# Interface mutations in an antibody Fv against a Frondihabitans STAS domain-containing protein

The target is a STAS domain-containing protein from Frondihabitans: MFTITLPPLLQSPSEGRVLAEALPDEGAAHVEIDASLNALADHGFVDELLDELLARGLEVLVVDGAHPDLRGTFASAASARDFGEIWFATDSAA

The starting binder is an antibody Fv: VH: QITLKESGPTLVKPTQTLTLTCTVSGFSLTKYNVNWIRQPPGKALEWLGVIFRKGSTTYNAAFMSRLTITKDNSKNQVVLTMNNMDPVDTATYYCARLTDNLPSAEYKYWGQGTLVTVSS VL: DIQMTQSPSSLSASVGDRVTITCKASQDIYDDLAWYQQKPGKAPKLLIYDATSRQTGVPDRFSGSGYGTDFTFTISSLQPEDIATYFCQQAYDSGATFGQGTKLEIK

Structure prediction before any mutation:
Amino acid sequence: MFTITLPPLLQSPSEGRVLAEALPDEGAAHVEIDASLNALADHGFVDELLDELLARGLEVLVVDGAHPDLRGTFASAASARDFGEIWFATDSAA
Amino acid sequence: QITLKESGPTLVKPTQTLTLTCTVSGFSLTKYNVNWIRQPPGKALEWLGVIFRKGSTTYNAAFMSRLTITKDNSKNQVVLTMNNMDPVDTATYYCARLTDNLPSAEYKYWGQGTLVTVSS
Amino acid sequence: DIQMTQSPSSLSASVGDRVTITCKASQDIYDDLAWYQQKPGKAPKLLIYDATSRQTGVPDRFSGSGYGTDFTFTISSLQPEDIATYFCQQAYDSGATFGQGTKLEIK
């Protein structure tokens, strides 16, 4: 399982793709998004991130510590892609 | 009509492994996730884990060391396996489904439940 | 873990009474809260989702309110068939947690 830590500010769609492209192609089935820095995401950022993760074989996405607006953005992006393997967590101690 | 039905042993001895089967009808396991939830007598419901439509799983951290959920899509069966049973694991075990696959508050579909007693 | 504290643990009321049950979350869960009815020997039945929305087929006497950490479930006029245990559930963390329940009895 790989962890992507979101920066405090999520500026552009291409930043989402770049974060996903840093992961190994064959190793990205289970990904955790550490959103604990209270970032608010542009929908375009989340869209590009999720598209690239799915292209790399994403099977399960855990979003940890996200602000409610960011949760909504991830949920909307997942729904639009018929991706039901998304899980929201609040235990930031891990 | 969407249905879920739990089956398996009703009595298990301490240290034994519990295996329960949830048989589903009215929906495809390739399209919907299935959850296991238990209720100790007189106590709150406890979420145990989920198997996603594509076969990956996520478990409650309190149970993950001894809990496995598997499925057979062609048989419409989801299987709960829990190792090293203890009397505190005595509970009614349910399989349940949300309205859709996104995590939400709506466990709309429940099996009837099966009481599993763990006793010498 | 998000803890759900429900009160009271049990409640005795007369037919026609207004019944109120409260649920408090250990952190902000916005409106991601559900209420269930469970009769003896039966699976839980979903009554309210998203804190205030009534599930299809649920009588109008059942309602929910609240946002954030403090939530209220109300039966406006208690009926004999409402004898049950009632649970709240948070769904803000996808590994849902449930309140301990309120056992409702008729005097």

The site combines a target strand running from Ile86 to Ala89, its flanking loops, and a helical surface bearing Pro68, Arg71 and Ala75. Numbering is sequential along each chain, and residues without a heavy-chain or light-chain label belong to the target.

All structures and outcomes are computed, not measured by experiment. Each step modifies the current lead, the best design so far, and is compared with it.

## Light-chain S94F

Light-chain Ser94 lies against target Trp87 and Phe88, hydrogen-bonding to the Phe88 backbone through both its backbone and its hydroxyl. Per the model, S94F probably lowers affinity, and it is dropped. The variant cannot be placed reliably, so loss of the hydroxyl bond is only a possible explanation in this background.

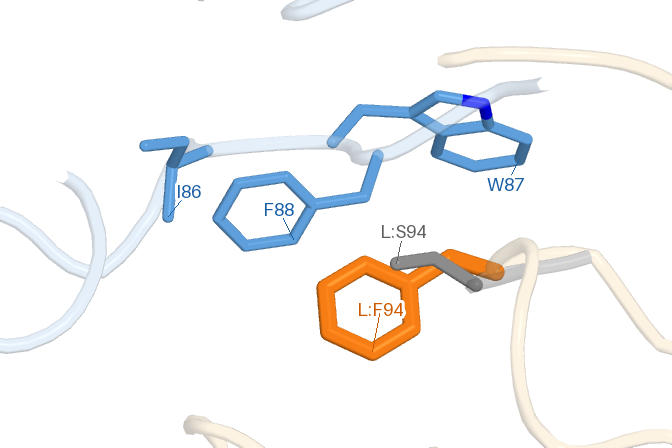
Light-chain S94F is shown with the old side chain in gray, the new one in orange, and target Ile86, Trp87 and Phe88 in blue. Dashes in these pictures mark polar contacts in a single prediction; the description keeps to bonds found in a majority of the models.

## Heavy-chain S56H

Heavy-chain Ser56 hydrogen-bonds to target Glu59. With S56H, predicted affinity holds steady, and serine stays. Histidine rests against Glu59 and Val60, while heavy-chain Phe52 loses touch with Val60, suggesting a roughly even exchange of contacts.

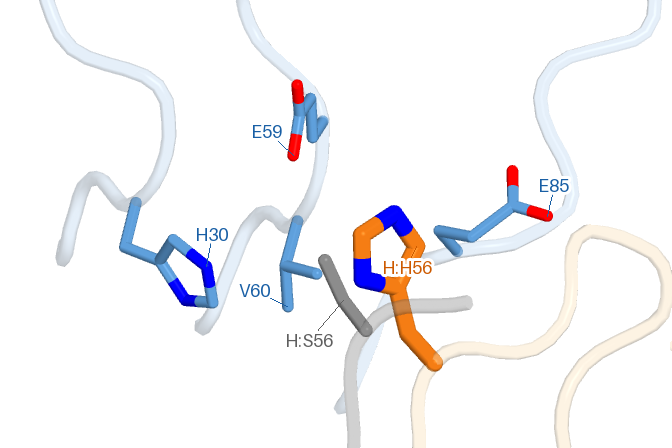
Heavy-chain S56H is shown near target Glu59, Val60 and Glu85.

## Light-chain D93I

Light-chain Asp93 touches target Ala89 and hydrogen-bonds to the backbone and side chain of Thr90. Modeling suggests that D93I greatly loosens binding relative to the current lead, and it is discarded. No dependable pose emerges, plausibly because the isoleucine side chain can form neither hydrogen bond.

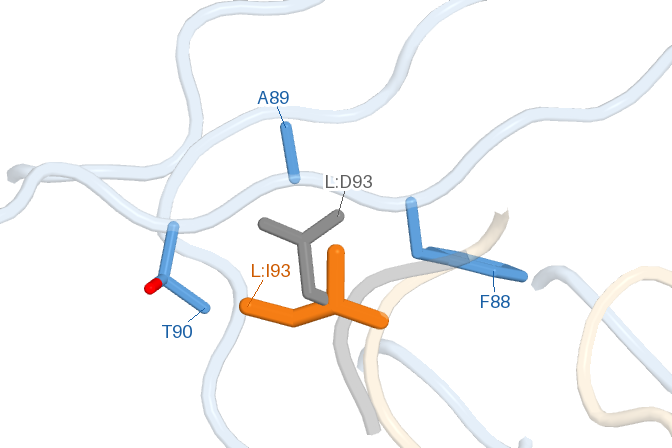
Light-chain D93I is shown beside target Phe88, Ala89 and Thr90.

## Light-chain Y92D

Light-chain Tyr92 lies against target Arg71 and Thr90, bonding to the Ala66 backbone and, through its own backbone, to Arg71. According to the model, Y92D probably reduces affinity, so the current lead stands. The new contacts are uncertain, but a short, charged side chain may be unable to replace the ring's packing.

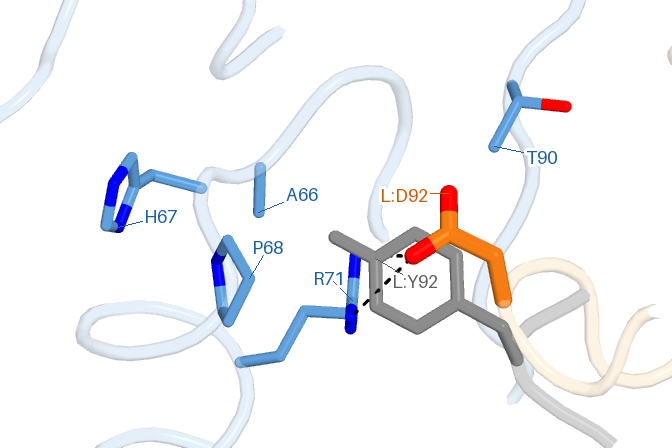
Light-chain Y92D is shown with target Ala66, Arg71 and Thr90.

## Heavy-chain P103D

Heavy-chain Pro103, in CDR-H3, only grazes target Phe88. When the binder is modified through P103D, its predicted affinity rises, and the variant becomes the current lead.

Aspartate contacts Ala75 and Phe88, and its backbone hydrogen-bonds to Arg71, which also gains a salt bridge to light-chain Asp32. Replacing the rigid proline may let the loop settle against the helix, outweighing the bonds that heavy-chain Arg53 loses to Asp82 and Glu85.

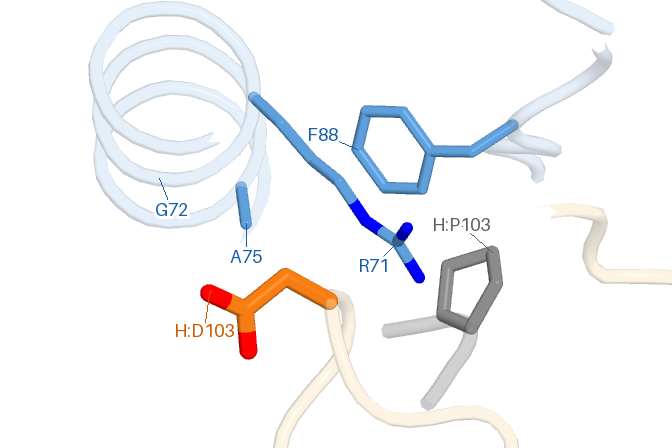
Heavy-chain P103D is shown near target Arg71, Ala75 and Phe88, with the old binder laid onto the new pose.

## Heavy-chain S104L

Heavy-chain Ser104 makes marginal contact with target Arg71. The modeled complex suggests that S104L loosens binding, and serine is retained. Leucine finds no stable partner, and heavy-chain Asp103 loses its Arg71 hydrogen bond and Ala75 contact. The added bulk seems to disturb its neighbor without contributing anything itself.

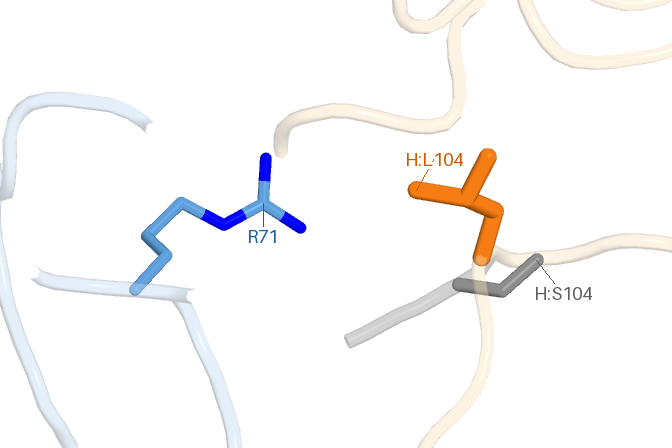
Heavy-chain S104L is shown with target Arg71.

## Light-chain S94F in the heavy-chain P103D background

Light-chain Ser94 still touches target Trp87 and bonds to the Phe88 backbone. Per the model, S94F probably leaves affinity unaltered this time, and it is not adopted. Phenylalanine keeps the packing and the backbone-to-backbone bond, though the hydroxyl bond is gone. Renewed contacts from heavy-chain Arg53 to Asp82 and Glu85 may compensate, and the contrast with the first step suggests that this mutation's cost depends on its background.

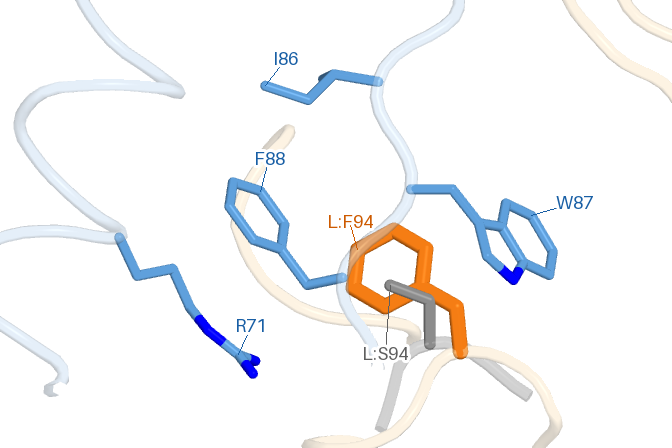
Light-chain S94F is shown with target Arg71, Trp87 and Phe88.

## Light-chain Y92M

In the current lead, light-chain Tyr92 hydrogen-bonds to target Ala66 and Arg71 and leans on Thr90. With Y92M, computed affinity rises, and the mutation is carried forward.

Methionine keeps only the Thr90 contact, while heavy-chain Arg53 recovers interactions with Asp82 and Glu85. A long nonpolar side chain may preserve packing that aspartate cannot, but the local contacts do not explain the advantage over tyrosine.

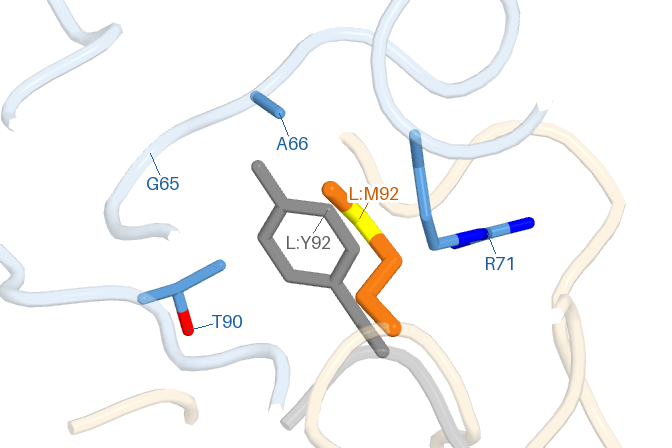
Light-chain Y92M is shown among target Ala66, Arg71 and Thr90.

## Light-chain D32Y

Light-chain Asp32 forms a salt bridge with target Arg71. The modeled complex suggests that D32Y does not appreciably change binding, so aspartate remains. Tyrosine lies against Pro68 and Arg71, and the backbones of light-chain Ala91 and light-chain Met92 gain bonds to Arg71. Together these probably offset the lost charge pair.

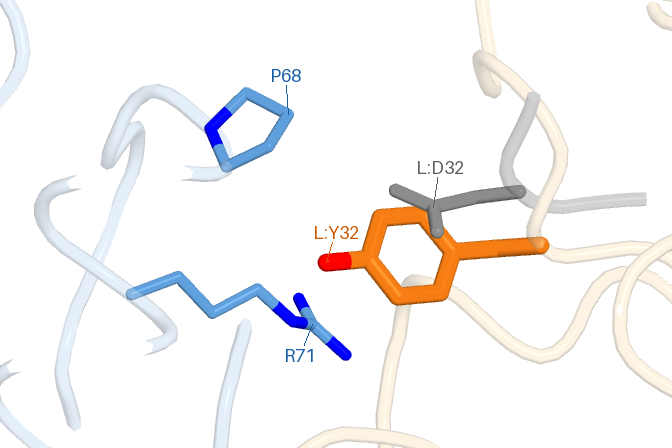
Light-chain D32Y is shown beside target Pro68 and Arg71.

## Light-chain S94N

Light-chain Ser94 contacts target Trp87 and holds the Phe88 backbone. By the model's estimate, S94N probably makes no difference to affinity, and it is set aside. Asparagine reproduces serine's hydrogen bonds and appears to be an adequate polar substitute, although bonds elsewhere to Glu59 and the Thr90 backbone lapse.

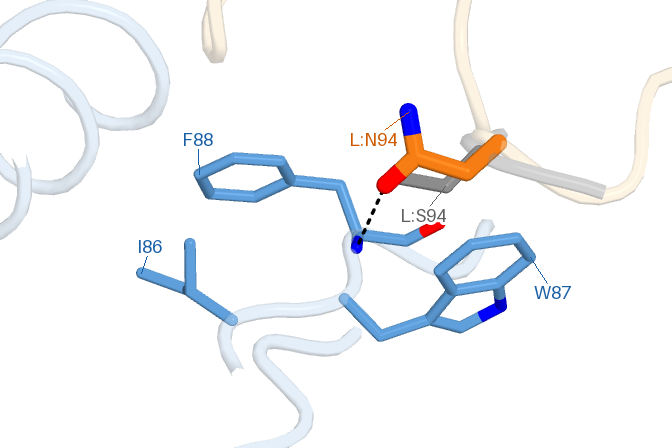
Light-chain S94N is shown along target Ile86, Trp87 and Phe88.

## Heavy-chain D103V

Heavy-chain Asp103 now touches target Ala75 and engages Arg71 through a salt bridge and a backbone hydrogen bond. Once D103V is introduced, predicted affinity falls, and aspartate is kept. Valine scarcely reaches Arg71, and heavy-chain Leu102 loses contact with Ala78. This suggests that aspartate contributes through its own chemistry, beyond simply replacing proline.

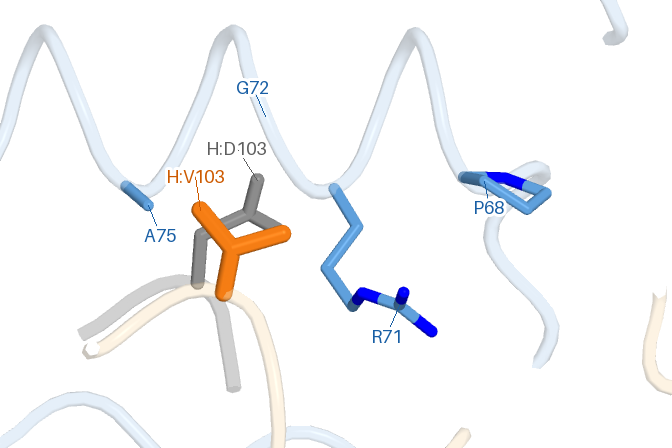
Heavy-chain D103V is shown near target Pro68, Arg71 and Ala75.

## Heavy-chain V50N

Heavy-chain Val50 sits against target Trp87. The modeled complex suggests that V50N tightens binding, making this variant the current lead.

Asparagine still contacts Trp87, while heavy-chain Thr58 gains contact with that ring and heavy-chain Phe52 with Ile86. Polar links to Glu59, Gly84 and Glu85 are lost. Because asparagine forms no hydrogen bond to the target, the benefit may come from better packing by its neighbors.

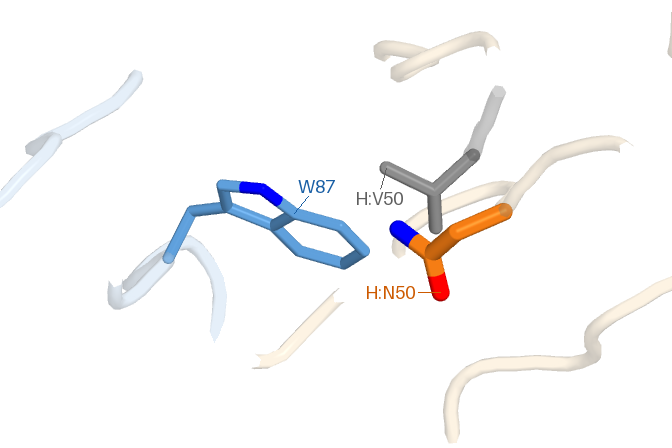
Heavy-chain V50N is shown with target Trp87.

## Heavy-chain R53K

Heavy-chain Arg53 meets target Asp82 through packing, a salt bridge and a hydrogen bond to its backbone. Per the model, R53K probably does not alter affinity, and arginine stays. Lysine preserves both polar interactions and rests on Glu85, so either long, positive side chain seems to serve at this acidic loop.

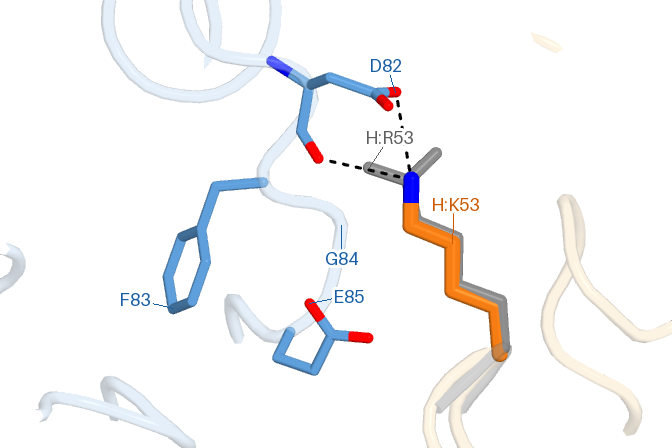
Heavy-chain R53K is shown beside target Asp82, Gly84 and Glu85.

## Heavy-chain F52E

Heavy-chain Phe52 lies across target Glu85, Ile86 and Trp87. With F52E, predicted affinity falls sharply, and the variant is rejected. Its pose is unreliable, but the likely problem is that glutamate removes a broad nonpolar surface while bringing negative charge toward Glu85.

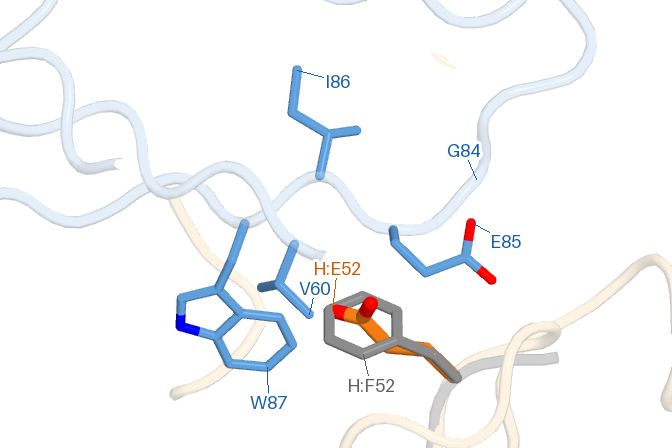
Heavy-chain F52E is shown near target Glu85, Ile86 and Trp87, with the variant laid onto the earlier design's pose.

## Heavy-chain N35S with light-chain D32Y/M92Y

Heavy-chain Asn35 brushes target Trp87, light-chain Asp32 pairs with Arg71, and light-chain Met92 touches Thr90. The modeled complex suggests that N35S/D32Y/M92Y tightens binding versus the current lead, and all three mutations are carried forward.

Heavy-chain Ser35 has no persistent target contact. Light-chain Tyr32 lies against Pro68 and Arg71 and hydrogen-bonds to the latter, while light-chain Tyr92 resumes its original contacts with Ala66, Arg71 and Thr90. Heavy-chain Asp103 also packs against Arg71, though heavy-chain Arg53 loses part of its hold on Asp82. The tyrosines may work together to enclose Arg71, which would reconcile this result with the neutral D32Y and favorable Y92M steps. No single mutation can be credited, however.

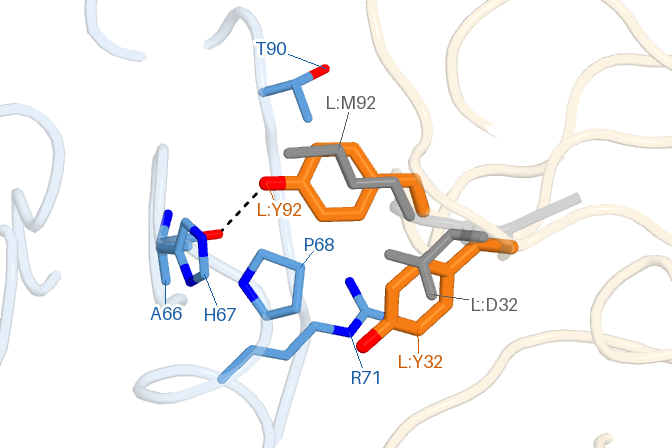
Light-chain D32Y/M92Y is shown with target Ala66, Pro68, Arg71 and Thr90.

## Light-chain Y30F

Light-chain Tyr30 rests on target His67 and Pro68. According to the model, Y30F probably leaves affinity unchanged, and tyrosine is retained. Phenylalanine makes the same contacts, implying that the hydroxyl adds little to what the ring provides.

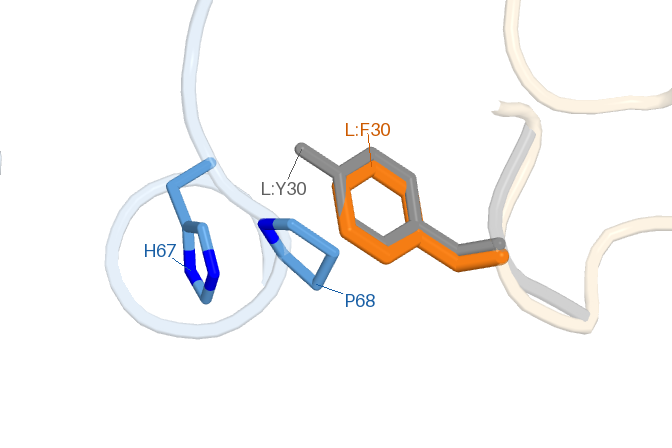
Light-chain Y30F is shown beside target His67 and Pro68.

## Heavy-chain D103W with light-chain Y30I/D93W

Heavy-chain Asp103 engages target Arg71 and Ala75, light-chain Tyr30 covers His67 and Pro68, and light-chain Asp93 touches Ala89 and bonds to Thr90, close to the like-charged Asp91. When the binder is modified through D103W/Y30I/D93W, its computed affinity drops steeply, and none of the three is kept.

No trustworthy pose is available. Replacing two small polar anchors with tryptophan plausibly breaks their bonds and crowds the interface, in keeping with the D93I and D103V steps, but the individual effects cannot be separated.

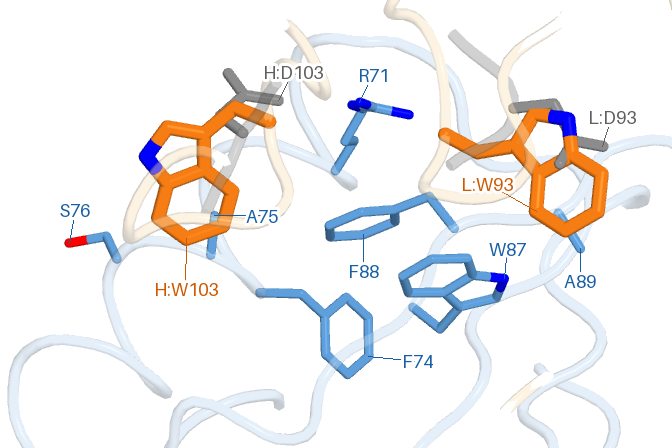
Light-chain D93W and heavy-chain D103W are shown near target Arg71, Ala75, Trp87 and Ala89, with the variant laid onto the earlier design's pose.

## Light-chain A91E

Light-chain Ala91 hydrogen-bonds to target Arg71 through its backbone. The modeled complex suggests that A91E does not change binding, so alanine stays. Glutamate keeps that bond and adds no salt bridge, presumably because its side chain does not reach the target.

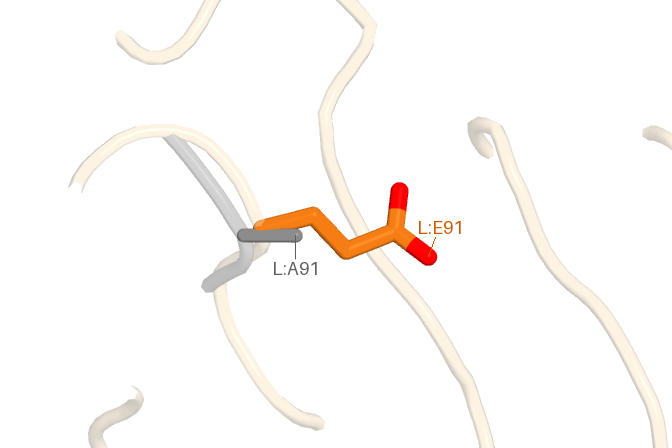
Light-chain A91E is shown with no target residue close enough to be drawn.

## The overall best design and what the predictions favor

The best design carries heavy-chain N35S/V50N/P103D and light-chain D32Y, and is predicted to bind far more tightly than the starting Fv: VH: QITLKESGPTLVKPTQTLTLTCTVSGFSLTKYNVSWIRQPPGKALEWLGNIFRKGSTTYNAAFMSRLTITKDNSKNQVVLTMNNMDPVDTATYYCARLTDNLDSAEYKYWGQGTLVTVSS VL: DIQMTQSPSSLSASVGDRVTITCKASQDIYDYLAWYQQKPGKAPKLLIYDATSRQTGVPDRFSGSGYGTDFTFTISSLQPEDIATYFCQQAYDSGATFGQGTKLEIK

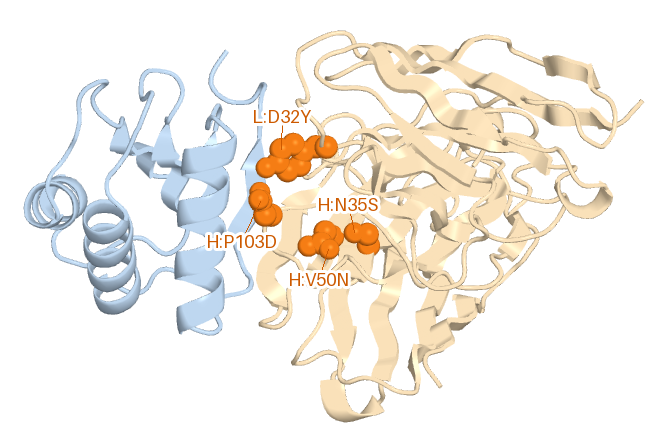
The whole final complex is shown with the target in pale blue, the binder in pale orange, and side chains that differ from the start as orange spheres.

At the helix, the predictions favor surrounding target Arg71 with both charge and packing. Heavy-chain Asp103 supplies the salt bridge, and tyrosines at light-chain positions 32 and 92 supply rings and hydrogen bonds, although methionine is preferred at the latter in an earlier background. Heavy-chain Leu102 adds nonpolar contact between helix and strand, and either tyrosine or phenylalanine at light-chain position 30 covers His67 and Pro68.

Along the strand and its loops, the predictions favor an aromatic ring at heavy-chain position 52 and asparagine over valine at heavy-chain position 50, both against target Trp87. Arginine or lysine at heavy-chain position 53 complements Asp82, and light-chain Asp93 anchors Thr90. Light-chain position 94 pairs with the Phe88 backbone, with serine or asparagine a safer choice than phenylalanine.

The predictions disfavor acidic side chains at heavy-chain position 52 and light-chain position 92, hydrophobic replacements for light-chain Asp93 or heavy-chain Asp103, and the bulk of leucine at heavy-chain position 104.